Student: Which surface of the target, Peptidase S51 from the Terrabacteria group, does this minibinder cover?

Target: MKLLLTDSGIKNASIQDVLVDLLGKPIAESSAWMRESGLAELLPSLPDMVYVGLSAGSVVMTPRVGEEFVGWKPPAGGDRALGVVDVSIFPHLDHPACPDNTMAAAERWAARITGPAYAIDEQTAIKVAGGAVEVVSEGHWKLF

Starting binder: FYSGAELKDPDADNPVYEFEADYDGDDPTFSVYRRDDDGNIVEVDPDDPVFISYKNLFEPFAGI

Folding the sequences together gives this model.
């Protein structure tokens, strides 16, 4: 499965171009090996599928969101999420509707993260494909 | 403020699943859509286990 984890959706041409590219490139051949082994039936997400996340939809794919982002429900697991990707995301960097989402807040959050930690603004997305992580941005972001 | 996700299929115009959350009110609202066997988008019933599973996943993070 390919992922495009956006802060705020397809906000610019750079993010749109990556989405078009992800949709136009097969990740795996529909190879005779896959069909002969029956593994296609064991992999419920096809390698060609593209997951496009927006805000919480991006962040839930990470291992942990951060206690700063746990809303009104005190879950037993705290801030754990699906962990489909091994990177963490601090969303809405410097967004006018989220005045507390500053670079300083992102630095404090990142200090508690054990893997790659990205702070991203509304013009930024993270592409995850082929075991590689790439940032797509017309705005501001930081890897800690 | 909207949150959500799409599971896109490169071979079709419509996504396999679409998940939407609206955080603009006091309580978040959730919607789930799926592609049927004819390729049309249909709404998933709020009582459907798929809807409930995704609502439970997103709801703790309603402040994002």
């Amino acid at each position: 499965m390919k992922l495009l984890l956006t802060d705020s959706g397809i906000k610019n041409a750079s993010i749109q171009d990556v989405l078009v590219d992800l949709l136009g490139k097969p990740i795996a051949e529909s190879s005779a090996w896959m069909r002969e082994s029956g593994l296609a039936e064991l992999l419920p997400s096809l390698p060609d599928m593209v997951y496009v996340g927006l805000s919480a939809g991006s962040v839930v794919m990470t291992p942990r969101v951060g206690e700063e982002f746990v809303g009104w429900k005190p879950p037993a697991g705290g801030d754990r999420a699906l962990g489909v990707v091994d990177v963490s995301i601090f969303p809405h960097l410097d967004h006018p509707a989220c005045p507390d989402n500053t670079m300083a807040a992102a630095e404090r959050w990142a200090a508690r993260i054990t893997g790659p930690a990205y702070a991203i603004d509304e013009q930024t997305a993270i592409k995850v494909a082929g075991g590689a992580v790439e940032v797509v941005s017309e705005g501001h972001w930081k890897l800690f | 403020f909207y949150s959500g996700a799409e599971l896109k299929d490169p071979d079709a115009d419509n996504p396999v699943y679409e998940f939407e959350a609206d955080y603009d009110g006091d309580d978040p609202t959730f919607s789930v859509y799926r592609r049927d066997d004819d390729g049309n988008i249909v709404e998933v019933d709020p009582d459907d286990p798929v809807f409930i599973s995704y609502k439970n996943l997103f709801e703790p993070f309603a402040g994002i």

Tutor: It covers the target strand from V50 to L54 and nearby helices and loops. The binder's first strand pairs with that strand, while its helix and tail lie against the target's A56, V60, F69 and W72. The structures and binding outcomes here are all computational estimates, and none has been measured.

Student: With the starting binder as the working design, what does E6->F/V50->I do?

Tutor: Predicted binding is weaker. F6 keeps the first strand's backbone hydrogen bond to target V52 and adds side-chain packing there, but binder K8 loses its packing on target L19 and V52. The ring may displace its neighbour, though I50, in the binder's helix with no lasting target contact, could also contribute.

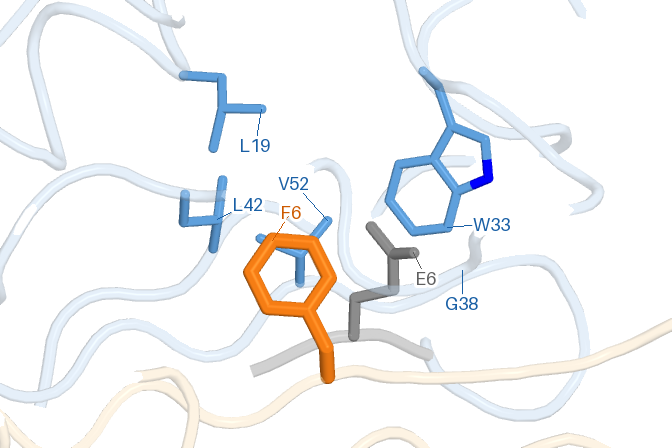
E6->F near target L19 and V52, with the old side chain gray, the new one orange and target residues blue. Throughout, dashed lines are the polar contacts of just the one model drawn; the text follows the consensus of the predictions, so the two can differ.

Student: And E6->W/K8->Y/E59->A?

Tutor: Predicted binding is essentially unchanged, so the working design stays. W6 adds packing on target V52 and L54, and Y8 keeps lysine's contacts except target L19. In the binder's helix, A59 gives up a salt bridge to target K73 and most contact with W72. Gains and losses may cancel.

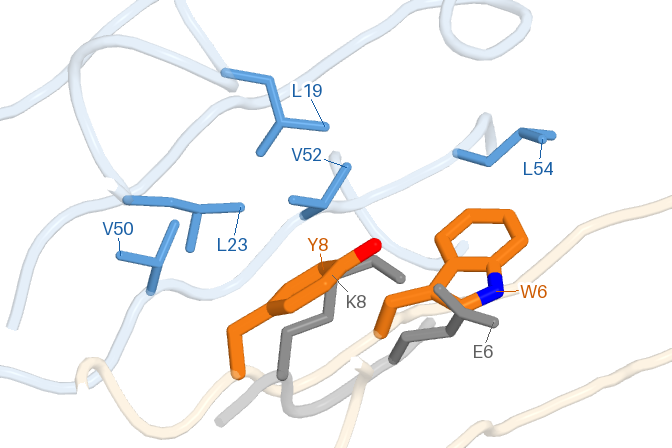
K8->Y and E6->W beside target L23, V52 and L54.

Student: What about E59->Y/P60->N/I64->V, toward the binder's tail?

Tutor: Computed binding holds about level, and nothing is carried forward. The salt bridge goes again, while N60 preserves proline's backbone hydrogen bond to target G71. The smaller V64 keeps target F69 and P91 but loses A56 and V59. New contacts from binder F51 and Y54 may compensate.

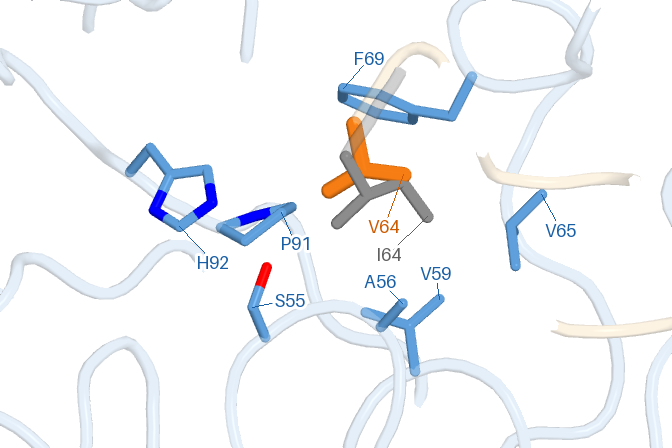
I64->V among target A56, V59, F69 and P91.

Student: How does G4->N/P10->N/P60->W fare?

Tutor: It is far less likely to bind, by the model, and has no reliable placement on the target. Originally G4 pairs with the backbone of target L54, P10 rests on target L23 and D48, and P60 bonds to target G71. Replacing a glycine and two prolines may disturb the backbone shape.

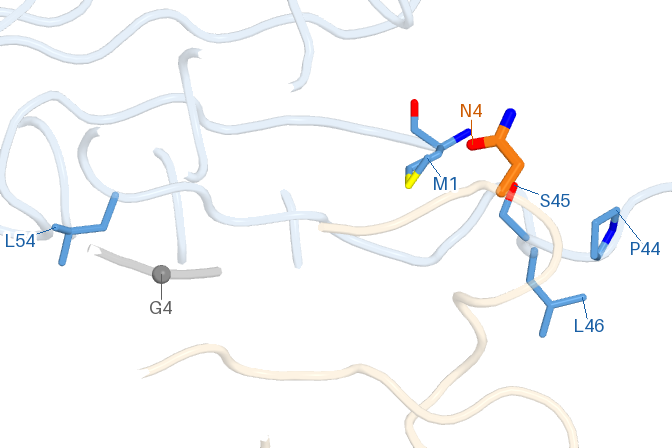
G4->N near target L54, with the variant overlaid on the working design's pose.

Student: What happens with F1->V/D9->S/I64->E?

Tutor: Predicted affinity is lower, and the complex is too uncertain to read new contacts. In the working design, F1 touches target H92, D9 touches target M49, and I64 sits among target A56, V59, F69 and P91. A charge in that nonpolar patch is a plausible cost, though it is not tested alone.

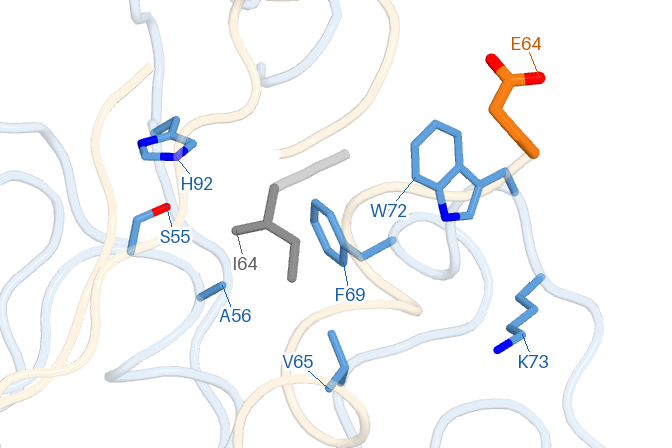
I64->E near target A56 and F69, overlaid on the working design's pose.

Student: And F58->Y/E59->F, in the helix?

Tutor: Computed binding goes down sharply, with no dependable pose. Binder F58 normally lies against target A56, G57 and V60, where an added hydroxyl might lack room or a partner. E59's salt bridge is removed too, but earlier variants tolerate that, so I suspect position 58 more.

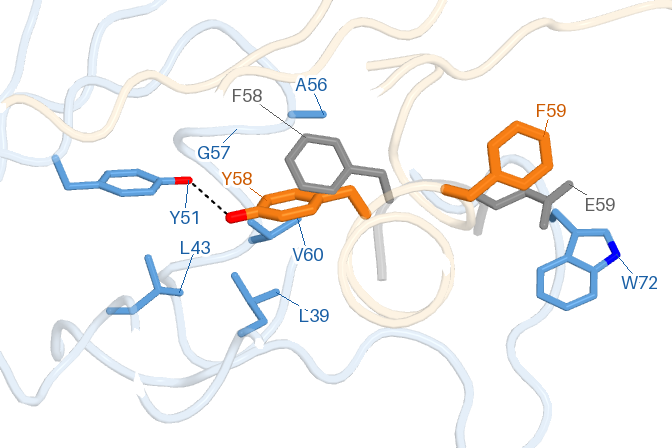
F58->Y and E59->F with target A56, G57, V60 and W72.

Student: What comes of D9->I/D26->W/E59->V?

Tutor: Predicted binding is greatly reduced, and the binder's position is unresolved. D9 touches target M49 and E59 reaches target W72 and K73, while loop residue D26 has no regular target contact. Swapping three acids for hydrophobic residues might upset the binder's own structure, but the contacts do not settle it.

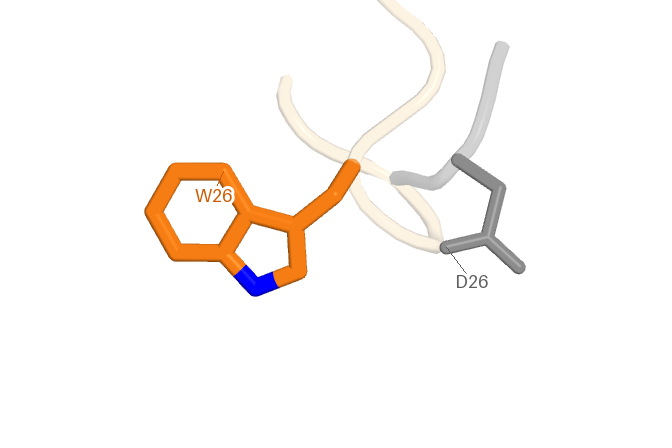
D26->W overlaid on the working design's pose, with no target residue near enough to draw.

Student: What about L7->N/P10->G?

Tutor: Predicted binding is much weaker, with no trustworthy arrangement. Binder L7 ordinarily lies on target Y51, and P10 on target L23 and D48. Asparagine offers less nonpolar surface and glycine loosens the loop, so both could weaken this end of the paired strand.

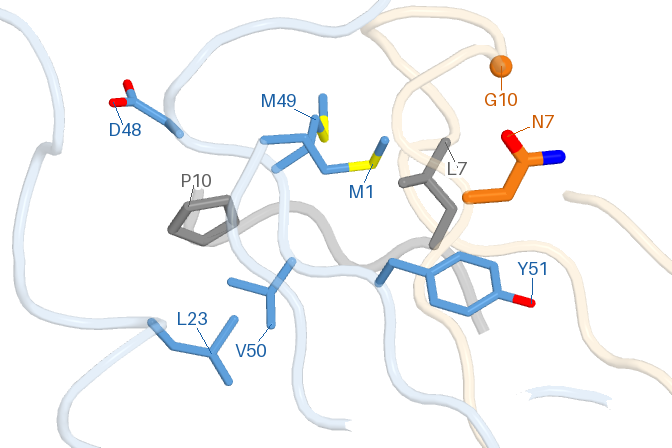
L7->N and P10->G near target L23, D48 and Y51, overlaid on the working design's pose.

Student: How about S3->Y/E6->K/L57->V?

Tutor: Computed binding goes down, and the pose is uncertain. The small S3 hydrogen-bonds to target S55 and the backbone of A56, which tyrosine probably cannot reproduce. Valine may also fall short of binder L57's contacts with target V60 and L82. The effect of reversing the charge at position 6, opposite target V52, cannot be separated.

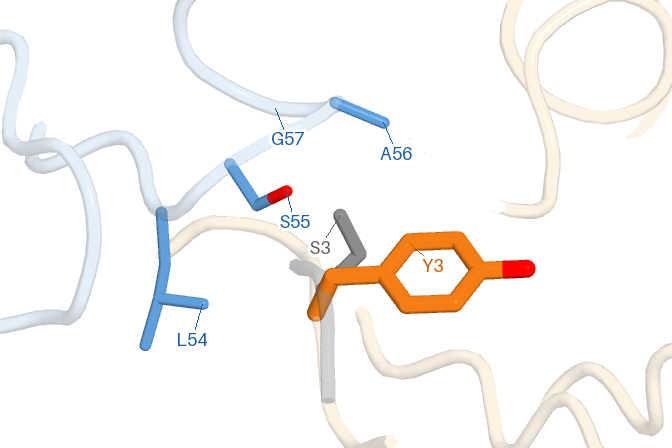
S3->Y beside target S55, A56 and G57.

Student: And A5->H/A62->I?

Tutor: The model makes this much less likely to bind and cannot place it with confidence. Binder A5 sits against target Y51, and A62 in the tail against target W72. Either spot may have too little room for a larger side chain.

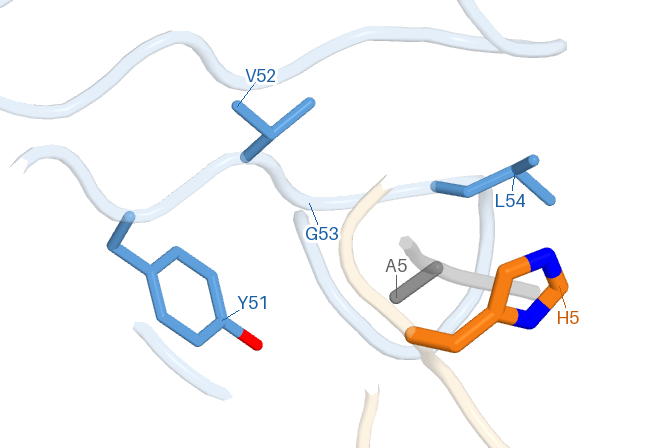
A5->H beside the target strand from Y51 to L54.

Student: What does E6->M/K8->M/I64->V give?

Tutor: Predicted affinity is about the same, so it is not adopted. Both methionines keep the strand's backbone bonds, with M6 gaining packing on target V52 as M8 loses it. This time V64 retains all of isoleucine's partners and adds a backbone hydrogen bond to target S55. These positions seem to accept flexible or similar nonpolar side chains.

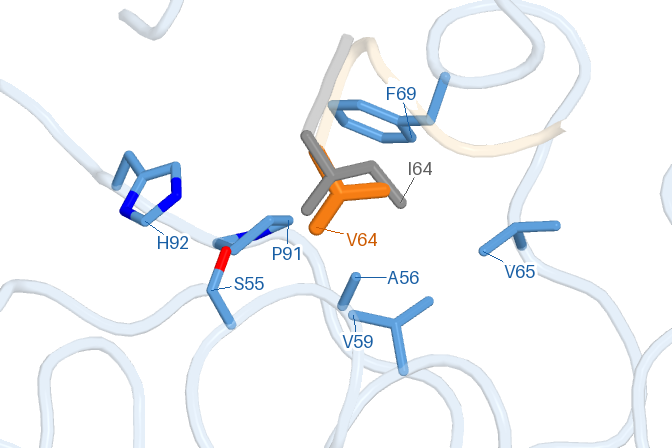
I64->V with target S55, A56, V59, F69 and P91.

Student: And A5->M/E6->F/D9->N?

Tutor: Predicted binding is reduced, without a credible pose. These positions originally meet target Y51, V52 and M49, respectively. Crowding at binder position 5 would fit the histidine variant too, but F6 also appears in an earlier weaker variant, so the cause stays open.

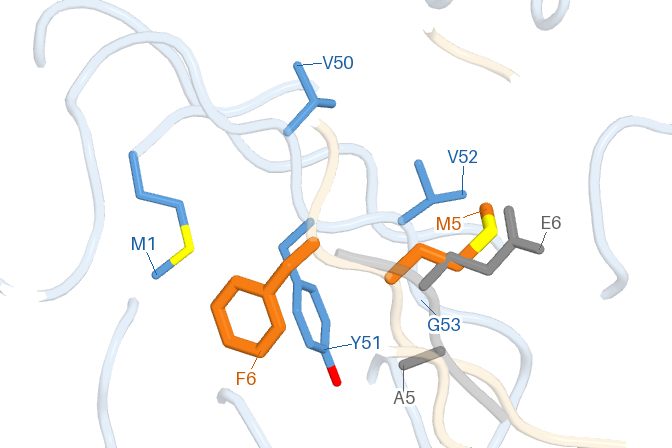
E6->F and A5->M near target Y51 and V52, overlaid on the working design's pose.

Student: What happens with K8->Y/D9->L/A12->E?

Tutor: Predicted binding is stronger, and this becomes the working design. Y8 keeps lysine's packing on target L19, L23 and V52 and its backbone bond to V50. L9 meets target M49, plausibly a better match than aspartate. E12, previously without a stable contact, grazes target L23, and binder D11 gains a backbone bond to that residue. Y8 also occurs in a neutral variant, so it cannot simply take the credit.

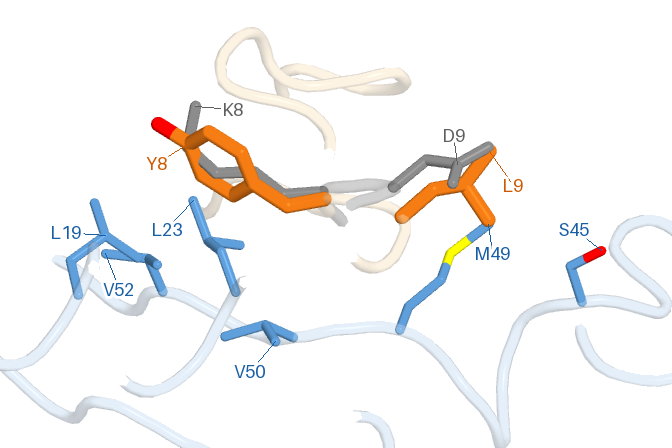
K8->Y and D9->L with target L19, L23, M49 and V52.

Student: From there, what does Y2->H/G4->A/D11->G do?

Tutor: Computed binding goes up, and all three replacements carry forward. H2 packs on target L54 as tyrosine did. A4 keeps its backbone bond to L54 and adds packing, while binder S3 regains its bond to target A56. G11 loses the bond to target L23 and only brushes the L23 to P26 stretch. Alanine's methyl group may help, as may its greater backbone rigidity.

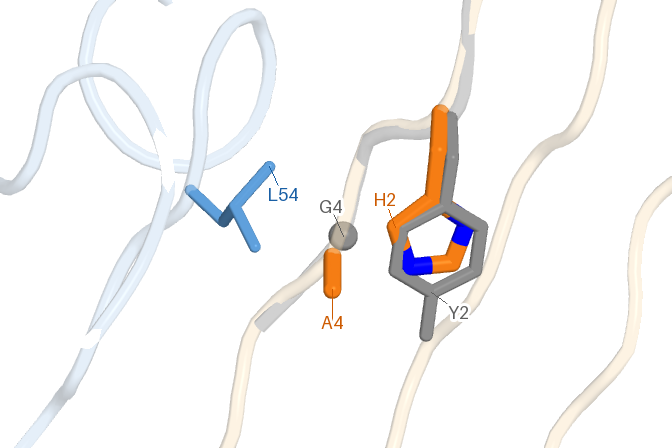
G4->A and Y2->H beside target L54.

Student: What about L7->K/P49->I/L57->I?

Tutor: Predicted affinity is far lower, and no pose is convincing. In the working design, L7 nestles among target L43, M49 and Y51, where a charge is probably costly. In the binder's helix, P49 only skims target G38, while L57 covers target V60 and L82, a fit that isoleucine's different branching may spoil.

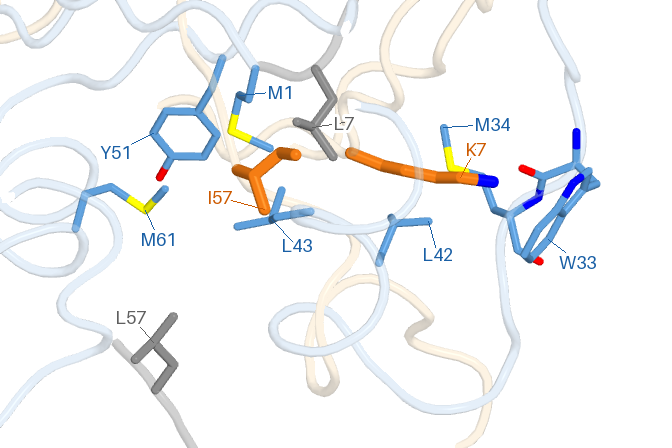
L7->K and L57->I near target L43, Y51 and M61, overlaid on the working design's pose.

Student: And Y8->Q/F58->N/F61->L?

Tutor: Predicted binding is much weaker. Q8 keeps its backbone bond but trades target V52 for L19. N58 hardly reaches target A56, G57 and V60, which phenylalanine covered. L61 keeps target V60 and V65 and gains A56, but loses V70 and D79. Removing three aromatic rings probably leaves these surfaces poorly filled.

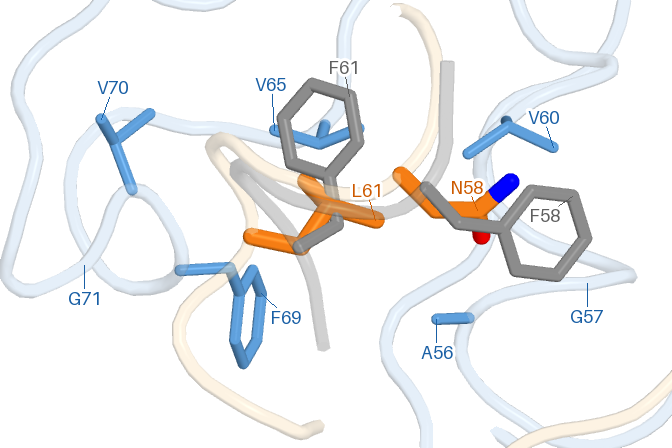
F61->L and F58->N with target A56, G57, V60, V65 and V70.

Student: How does A4->D/A5->S fare?

Tutor: Computed binding goes down steeply. Yet D4 keeps alanine's backbone bond and packing with target L54, and S5 adds a hydrogen bond to its packing on target Y51. Binder H2 does lose L54. The contacts explain little, but shielding polar groups from water, especially aspartate beside leucine, may cost more than the new bond repays.

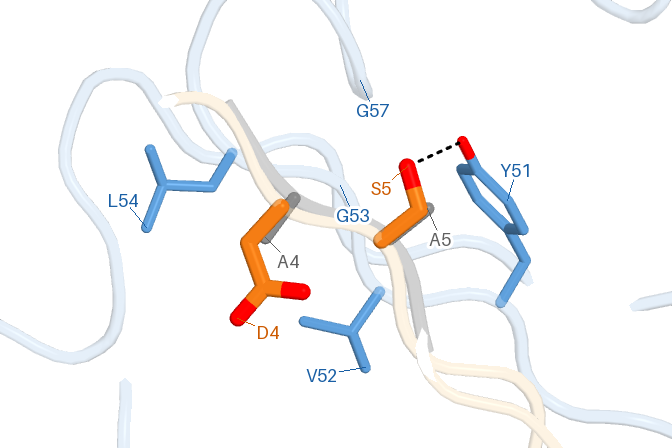
A4->D and A5->S against target Y51 to L54.

Student: And F1->R/Y17->L?

Tutor: Predicted binding is improved, and both replacements are kept. F1 lay against target C98, whereas R1 only grazes A97 and C98. On the binder's second strand, L17 gives up tyrosine's contact with target M34. Both lose packing, so the contacts do not explain the gain.

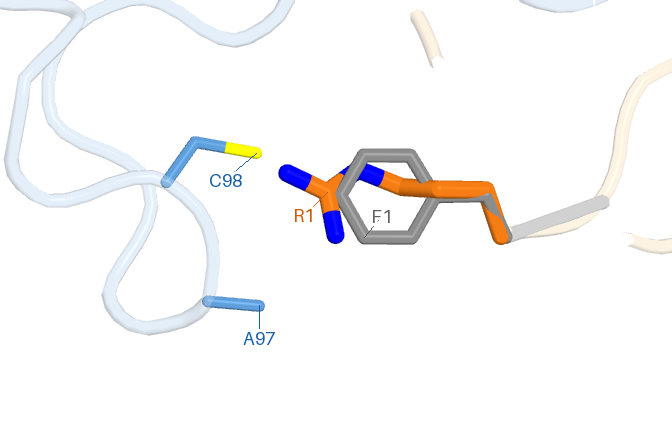
F1->R near target A97 and C98.

Student: Which design comes out best overall?

Tutor: That one, with far stronger predicted binding than the start and a confidently modelled interface. It carries F1->R/Y2->H/G4->A/K8->Y/D9->L/D11->G/A12->E/Y17->L.

Final binder: RHSAAELYLPGEDNPVLEFEADYDGDDPTFSVYRRDDDGNIVEVDPDDPVFISYKNLFEPFAGI

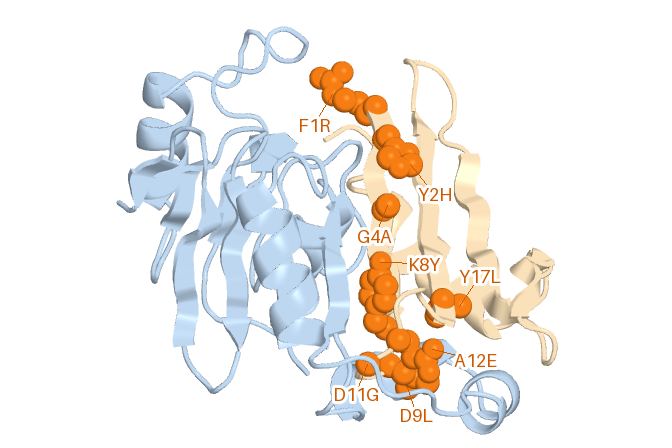
The final complex, with the target pale blue, the binder pale orange and side chains that differ from the start as orange spheres.

Student: So what does this target want from a binder?

Tutor: The predictions favor a strand whose positions 4, 6 and 8 pair with the backbone of target L54, V52 and V50. Along it, they favor serine at 3 for bonding to target A56, alanines at 4 and 5, and leucine at 7 against target L43, M49 and Y51. Tyrosine at 8 and leucine at 9 suit target L23 and M49, followed by proline at 10.

In the helix and tail, they favor nonpolar packing: binder L57 and F58 around target V60, F61 on target V65 and V70, and isoleucine, or perhaps valine, at 64 against target F69 and P91. The salt bridge from binder position 59 appears dispensable.

They disfavor bulk at binder positions 3 and 5, polar or charged side chains at 4, 7, 58 and 64, and valine or isoleucine at 57. Every variant combines replacements, so each of these preferences is an inference.